Nanobody positions against a helix-turn-helix domain protein

The target is a helix-turn-helix domain-containing protein from Rhizobiaceae, a family of bacteria. The chain modelled here may be only one domain of it. Helix-turn-helix domains are best known for binding DNA.

Target sequence: MSPPDRILIAARILVGQTQRELAKATGFTQKTVYLIEKGEAGFGAVERLTQHFEQCGITFIKPDGSEGWGVRASSLTAGYRRNTSNQSSSD

The site has two faces. One is helical and largely greasy: Ile9, Ala10, Ile13 and Leu14 of the target offer hydrophobic side chains, with Arg6 beside them. This helix runs into a loop, Gly16 to Thr18, with the acidic Glu21 just beyond. The other face is a strand, Gly70 to Ala73, with Ile61 on a strand close by and the loop Ser66 to Trp69 leading in. Charged residues, among them Lys38, Arg72 and Arg82, are scattered around the greasy parts, so the site can reward both hydrophobic packing and well-placed charge.

The binder is a nanobody, numbered here sequentially along the chain rather than by an antibody scheme. Both the complexes and the verdicts on binding are computed, from predicted structures and the interface scores they receive; nothing has been measured.

Starting template: QVQLQESGGGTVQPGGSLKLSCSAAPEPGYRVEIMGWFRQAPGQEREFVAGINLGIDRTYYADSVKGRFTISRDNAMNAVYLQMNSVKAEDTAVYYCAALARDLFVSELVFGLYWGQGTQVTVSS

Structure prediction before any mutation:
Amino acid sequence: MSPPDRILIAARILVGQTQRELAKATGFTQKTVYLIEKGEAGFGAVERLTQHFEQCGITFIKPDGSEGWGVRASSLTAGYRRNTSNQSSSD
Amino acid sequence: QVQLQESGGGTVQPGGSLKLSCSAAPEPGYRVEIMGWFRQAPGQEREFVAGINLGIDRTYYADSVKGRFTISRDNAMNAVYLQMNSVKAEDTAVYYCAALARDLFVSELVFGLYWGQGTQVTVSS
Repeated sequence: MSPPDRILIAARILVGQTQRELAKATGFTQKTVYLIEKGEAGFGAVERLTQHFEQCGITFIKPDGSEGWGVRASSLTAGYRRNTSNQSSSD
Repeated sequence: QVQLQESGGGTVQPGGSLKLSCSAAPEPGYRVEIMGWFRQAPGQEREFVAGINLGIDRTYYADSVKGRFTISRDNAMNAVYLQMNSVKAEDTAVYYCAALARDLFVSELVFGLYWGQGTQVTVSS
């Protein structure tokens, strides 16, 4: 059971990426990222995005009757959410 | 747990402006890390509008609102605002505040997604 679009959006923002940055990181077009996040992309694209976040240290937590979907981030993900620190690269 | 309360909805003319507010009331030991706005028009799925990552102070926008809407935060409170400028008929929807928050007593970074009850925005032609 794949995470819903709203949870994939939350994961992207948690790791600190725009849609364009996520597209670059995954090899998707920005349009494909947009369609995934609207729930309008094919099953394979959703699975590939889900796997990308899992490789970044995200675990998606399925609903358990009293809780909706959740997101667990690893220490790697905490470091990954600012994978480009080029805002300070001139330093 | 986190309680969210939206306000500021109403009727606005096309081309006009409206500002939405959302306050978060986290239970002790919870920290809100992301706040944002989704919207749902009749017969449509809830769609992302804008978000802010409070930890890195970075904002995110759906392409349909970029340049027209601005999300901002209150530095002293768990509150965010959505300034809606140059509104269009397609912006008519129920606007939901959303928050991603974690329990500080759990060593793992486990986040839950929380929702407000929504506020109606109507752009009347």

In the modelled complex, CDR2 of the binder covers the end of the target helix and the loop after it. Tyr60 packs there, Asn53 hydrogen-bonds to the backbone of Ile13, and Arg58 forms a salt bridge with Glu21. CDR3 lies along the strand: Leu109 and Phe111 pair backbone to backbone with Ala73 and Val71, while the Leu100 and Phe111 side chains pack on Leu14. Ile34 in CDR1 and Phe38 and Phe48 in the framework add hydrophobic contacts with the helix, and Glu47 pairs with Lys38.

The first candidate carries Y60T, in CDR2. It is classified as affinity-reducing by the prediction, and strongly so; the template stays. In the template, Tyr60 packs on Ile13, Gly16, Gln17 and Thr18 of the target and its side chain hydrogen-bonds to the backbone of Gly16. With threonine the model does not settle on a reliable placement, so no replacement contacts can be read. A likely reason is size: threonine is polar but much smaller, with no aromatic ring to cover this loop.

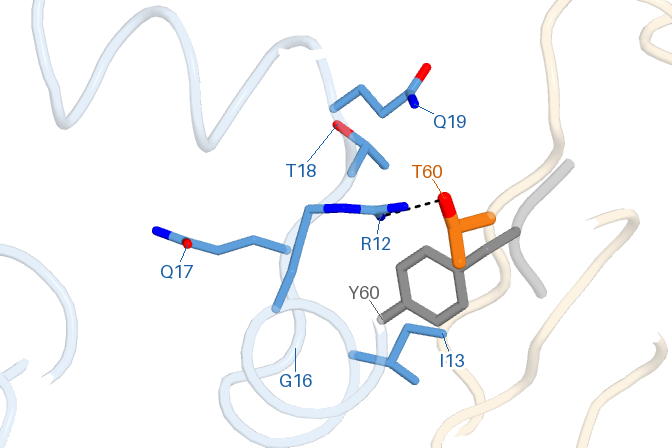
Y60T in close-up, with the old side chain gray, the new one orange and target residues, including Ile13, Gly16, Gln17 and Thr18, blue. The close-ups each come from a single predicted structure, whose polar contacts are dashed; some don't hold up in repeat predictions, and the text doesn't count them.

The next candidate changes the same residue, Y60N. The variant shows much reduced binding to the target in the prediction, and the template is kept. Asparagine replaces the ring that covers Ile13 and the Gly16 to Thr18 loop, and again the predicted pose is too uncertain to say what it touches. Asparagine can hydrogen-bond, but it is small and has no aromatic surface, which probably counts against it here.

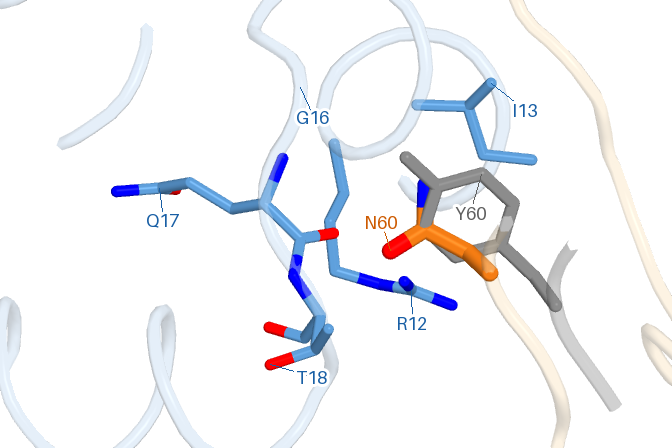
Y60N in close-up, with target residues Arg12, Ile13, Gly16, Gln17 and Thr18.

N53E is also in CDR2. The likely effect of this mutation is that binding gets much weaker, according to the model, so the template is unchanged. Asn53 uses its side chain to hydrogen-bond to the backbone of Ile13 on the target. The glutamate variant has no dependable pose, so the fate of that bond is unknown. Glutamate is longer and brings a negative charge, and one or both may be poorly tolerated at this spot.

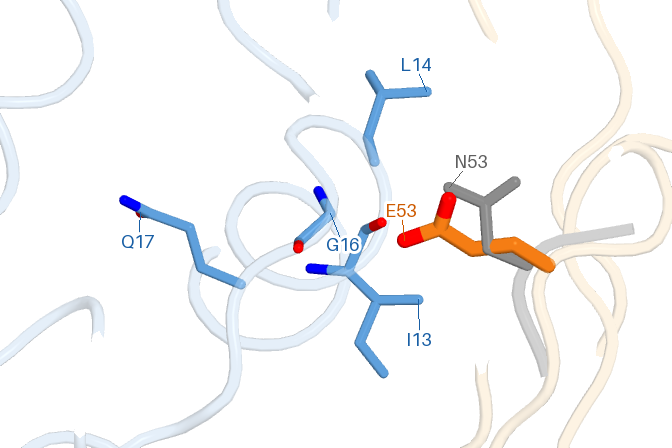
N53E laid onto the earlier design's pose, with target residues Ile13, Leu14, Gly16 and Gln17.

I34L moves to CDR1. It is classified as affinity-neutral by the prediction, and the template is retained. Ile34 packs on Ile13 and Leu14 of the target helix; Leu34 packs on both and also on Ala10. Elsewhere, Asn53 gains a hydrogen bond to the backbone of Leu14 and Leu109 packs on Ser75. These additions bring no predicted benefit. The even result fits the chemistry, since isoleucine and leucine are the same size and equally greasy.

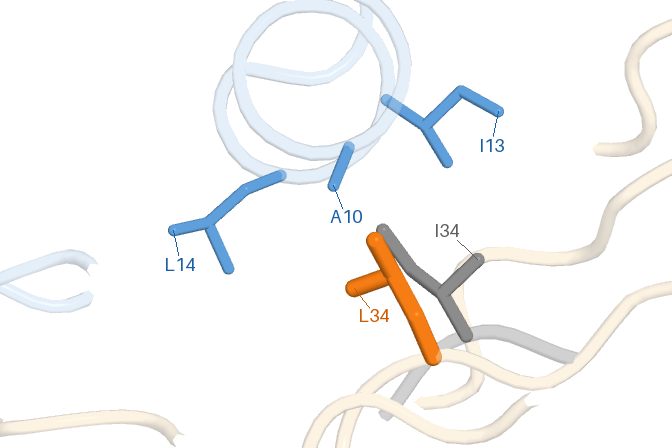
I34L in close-up, with target residues Ala10, Ile13 and Leu14.

Y60L returns to the CDR2 tyrosine. The variant shows strongly reduced binding to the target in the prediction, and the template stays as it is. Leucine is hydrophobic and could in principle suit Ile13, but the model gives no trustworthy pose for it. Unlike tyrosine, it has no polar group to bond with the Gly16 backbone and no ring to lay against the loop, which may be why greasiness alone is not enough.

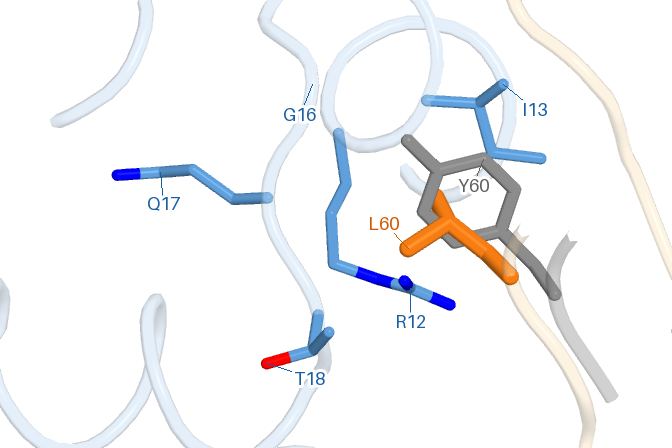
Y60L in close-up, with target residues Arg12, Ile13, Gly16, Gln17 and Thr18.

G55R is at another CDR2 position. The likely effect of this mutation is that binding gets stronger, by the model's estimate, and the candidate becomes the new template. Gly55 has no side chain and makes no lasting contact with the target. Arg55 hydrogen-bonds to the backbone of Ala78 and packs on Tyr80, a part of the target the starting design leaves unused. The gain plausibly comes from a long, polar side chain reaching a surface that glycine cannot.

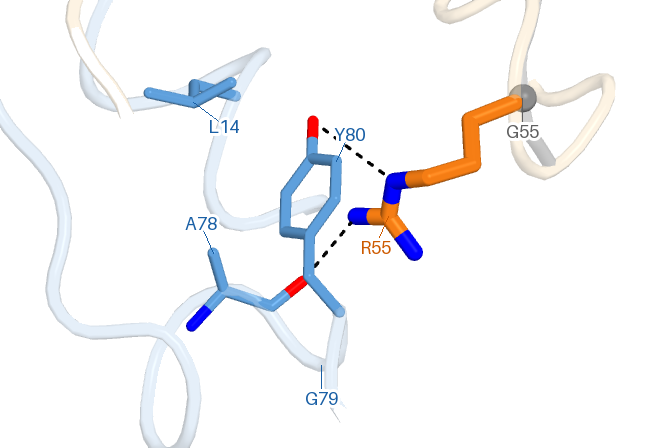
G55R in close-up, with target residues Leu14, Ala78, Gly79 and Tyr80.

R55M then tests the new arginine. It is classified as affinity-reducing in the prediction, by a wide margin, and the template keeps Arg55. Methionine loses both the hydrogen bond to the Ala78 backbone and the packing on Tyr80, leaving only a marginal touch on Asn83. Methionine is also long, but it is uncharged and much less able to hydrogen-bond, so length by itself does not seem to be what this position needs.

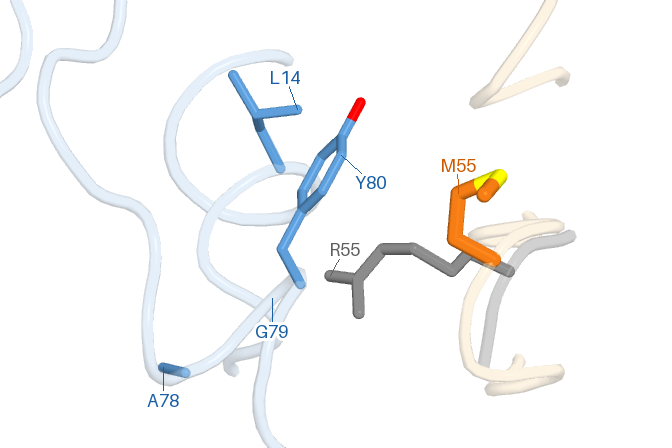
R55M in close-up, with target residues Leu14, Ala78, Gly79 and Tyr80.

R58Q is a few residues along in CDR2. The variant shows much reduced binding to the target in the prediction, and the template is kept. Arg58 forms a salt bridge with Glu21 and hydrogen-bonds to the backbone of Gly16. Gln58 holds no steady contact with the target. The neighboring Tyr60 also loses its bond to the Gly16 backbone, and Leu113 no longer packs on Arg6. Glutamine is polar but carries no charge to pair with Glu21, which is the most likely source of the loss.

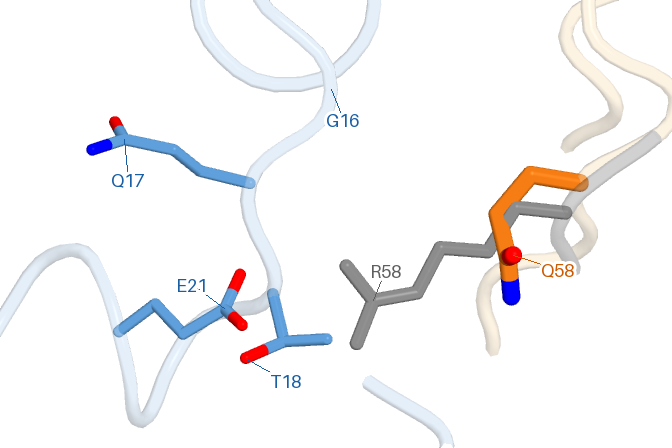
R58Q in close-up, with target residues Gly16, Gln17, Thr18 and Glu21.

G112W is in CDR3. The likely effect of this mutation is that binding gets stronger, as modelled, and the candidate becomes the template, carrying G55R along with it. Gly112 only grazes Trp69 of the target. Trp112 packs on Ile61, Glu67, Trp69 and Gly70. Around it, Gln1 gains a hydrogen bond to the backbone of Ser66, Leu113 pairs backbone to backbone with Trp69, and Tyr114 hydrogen-bonds to Glu67. A large aromatic side chain probably suits this patch because it can cover the greasy Ile61 and Trp69 together.

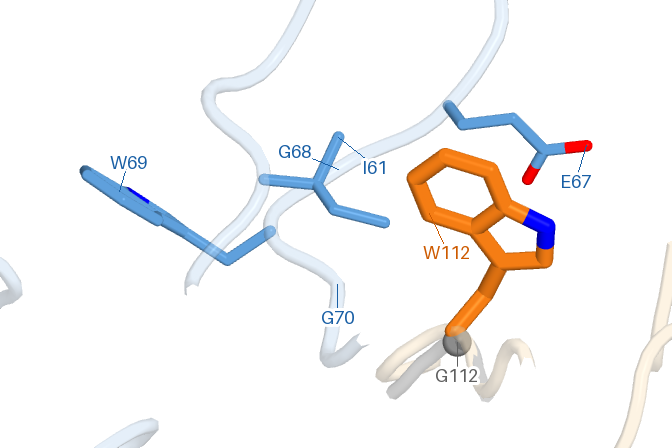
G112W in close-up, with target residues Ile61, Glu67, Gly68, Trp69 and Gly70.

F111H is next door in CDR3. It is classified as affinity-reducing by the prediction, strongly so, and the template is unchanged. Phe111 packs on Leu14 and pairs through its backbone with Val71. His111 keeps both and adds a side-chain hydrogen bond to the Val71 backbone, while Glu108 gains packing on Arg72. The contacts therefore do not explain the drop. One possibility is that histidine, being more polar than phenylalanine, is less at home against Leu14.

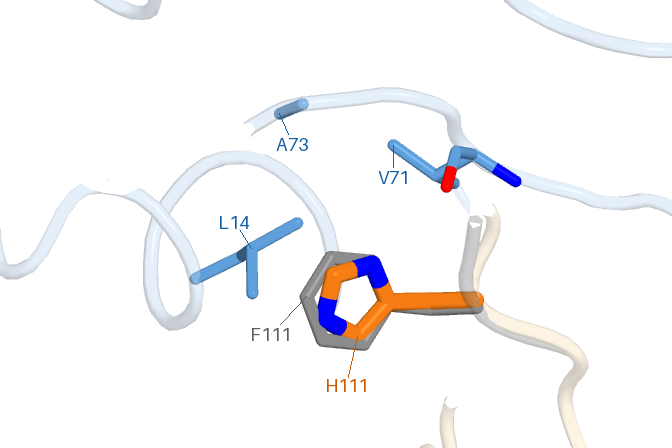
F111H in close-up, with target residues Leu14, Val71 and Ala73.

L100Y, at the other side of CDR3, puts a ring where leucine was. The variant shows much reduced binding to the target in the prediction, and the template stays. Leu100 packs on Ala10 and Leu14. Tyr100 keeps Ala10 and gains a hydrogen bond to the backbone of Arg6, but loses Leu14; the bond from Gln1 to the Ser66 backbone disappears too. Tyrosine is bulkier and more polar, and probably fits this greasy spot less well than leucine.

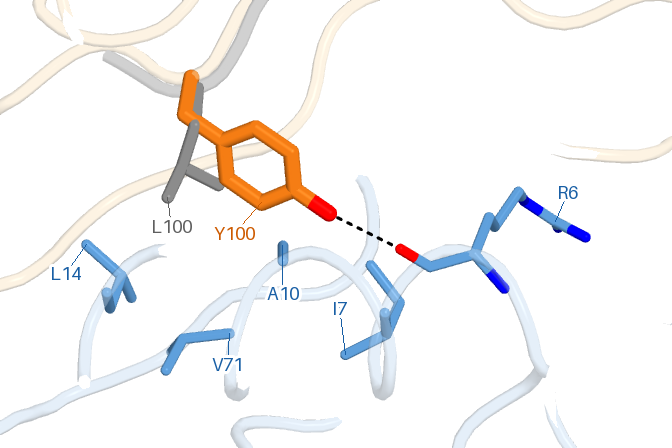
L100Y in close-up, with target residues Arg6, Ile7, Ala10, Leu14 and Val71.

F111N goes back to the phenylalanine. The likely effect of this mutation is that binding gets far weaker, by prediction, so the template is retained. Asn111 keeps the backbone pairing with Val71 and adds a side-chain bond to the same backbone, but no longer packs on Leu14. Leu109 loses its pairing and packing with Ala73, and Gln1 its bond to Ser66; Trp112 picks up packing on Gly68. Swapping a greasy ring for a small polar group likely costs more than the new hydrogen bond returns.

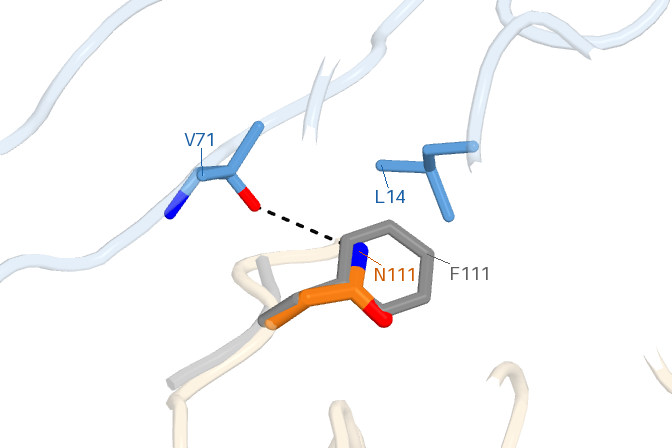
F111N in close-up, with target residues Leu14 and Val71.

Y60V is another change at the CDR2 tyrosine. It is classified as affinity-reducing in the prediction, again by a large margin, and the template stays. This time the pose can be read: Val60 still packs on Ile13 but loses Gly16, Gln17 and Thr18, along with the hydrogen bond to the Gly16 backbone. The salt bridge between Glu47 and the target's Lys38 is also gone. Valine is probably too small to span the loop, and it has no polar group to bond with it.

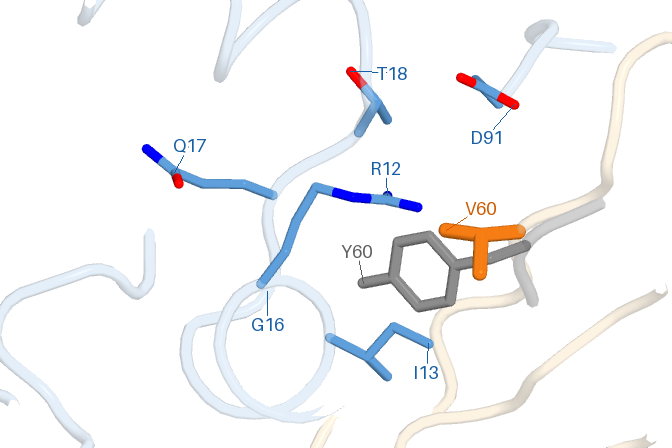
Y60V in close-up, with target residues including Ile13, Gly16, Gln17, Thr18 and Asp91.

Y60R tries a long, charged side chain in the same place. The variant shows strongly reduced binding to the target in the prediction, and the template is kept. The model offers no reliable pose, so arginine's contacts cannot be compared with those of tyrosine. Arginine has reach and can hydrogen-bond, but it lacks the aromatic ring, which may be what this loop misses.

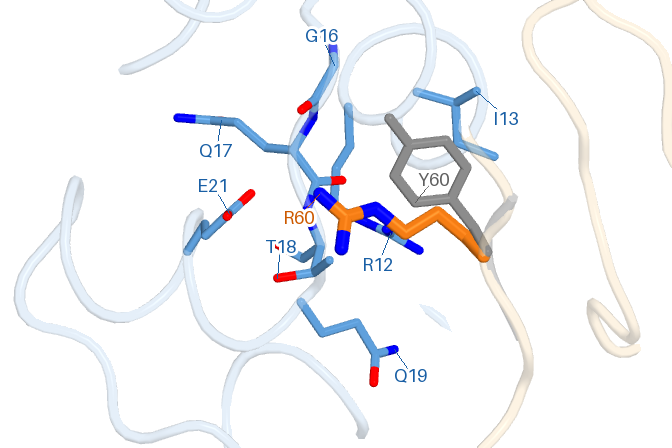
Y60R laid onto the earlier design's pose, with target residues including Ile13, Gly16, Gln17, Thr18 and Glu21.

R58Y revisits the CDR2 arginine. The likely effect of this mutation is that binding gets weaker, according to the model, though the fall is less severe than for R58Q; the template stays. Tyr58 leaves Gly16 and Glu21 and instead packs on Arg82, Gln87 and Ser88, with a hydrogen bond to the backbone of Gln87. Glu108 still packs on Arg72 but loses its salt bridge with it. The new contacts do not appear to make up for the lost charge pairing with Glu21.

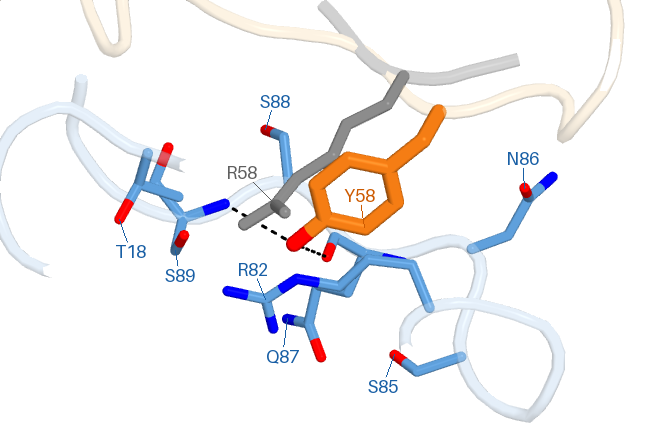
R58Y in close-up, with target residues including Arg82, Gln87 and Ser88.

F111T is one more change at the CDR3 phenylalanine. It is classified as affinity-reducing by the prediction, and the drop is large, so the template is unchanged. Thr111 keeps the backbone pairing with Val71 and adds a side-chain hydrogen bond to that backbone, while Trp112 gains packing on Gly68. The packing on Leu14 is lost. Threonine is smaller and more polar than phenylalanine, which probably explains why the extra bond does not rescue it.

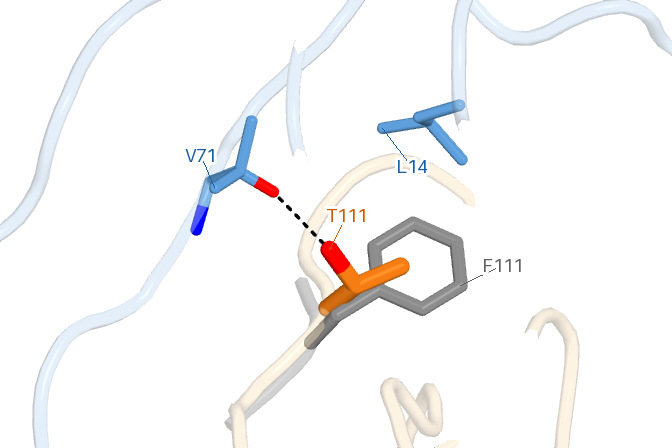
F111T in close-up, with target residues Leu14 and Val71.

The best design overall is therefore the starting nanobody with G55R/G112W, and it is predicted to bind far better than the start.

Final design: QVQLQESGGGTVQPGGSLKLSCSAAPEPGYRVEIMGWFRQAPGQEREFVAGINLRIDRTYYADSVKGRFTISRDNAMNAVYLQMNSVKAEDTAVYYCAALARDLFVSELVFWLYWGQGTQVTVSS

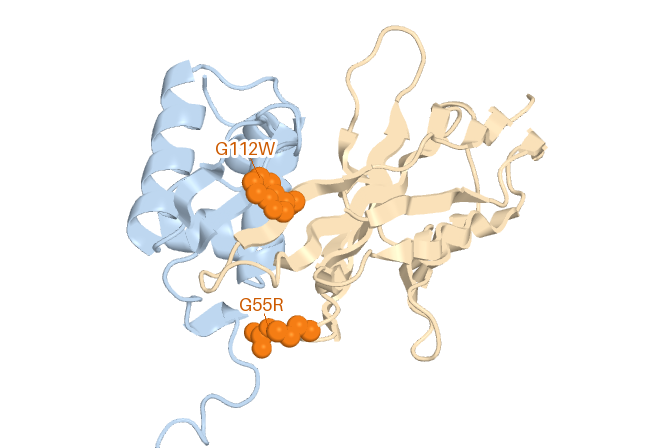
The whole final complex, with the target pale blue, the binder pale orange and the side chains that differ from the start, Arg55 and Trp112, as orange spheres.

What this target wants from a binder, as far as the predictions go, is a match for each of its faces. At the end of the helix and the loop after it, they favor tyrosine at position 60, whose ring and polar group work together; small, purely greasy or charged replacements all fare much worse. They favor arginine at 58, where losing the charge that pairs with Glu21 is costly, and asparagine at 53, though only glutamate is tried against it. Arginine at 55 is favored for reaching Ala78 and Tyr80, and neither glycine nor methionine does as well.

Against the greasy helix, the predictions favor hydrophobic side chains: leucine at 100, phenylalanine at 111, and either isoleucine or leucine at 34. Polar replacements at 111 are best avoided, even when they add a hydrogen bond. Near Ile61 and Trp69, a large aromatic residue at 112 is favored over glycine, though tryptophan is the only one tried. More broadly, a new hydrogen bond is a poor trade for lost hydrophobic packing or a lost salt bridge. Whether any of this holds for real binding remains to be tested.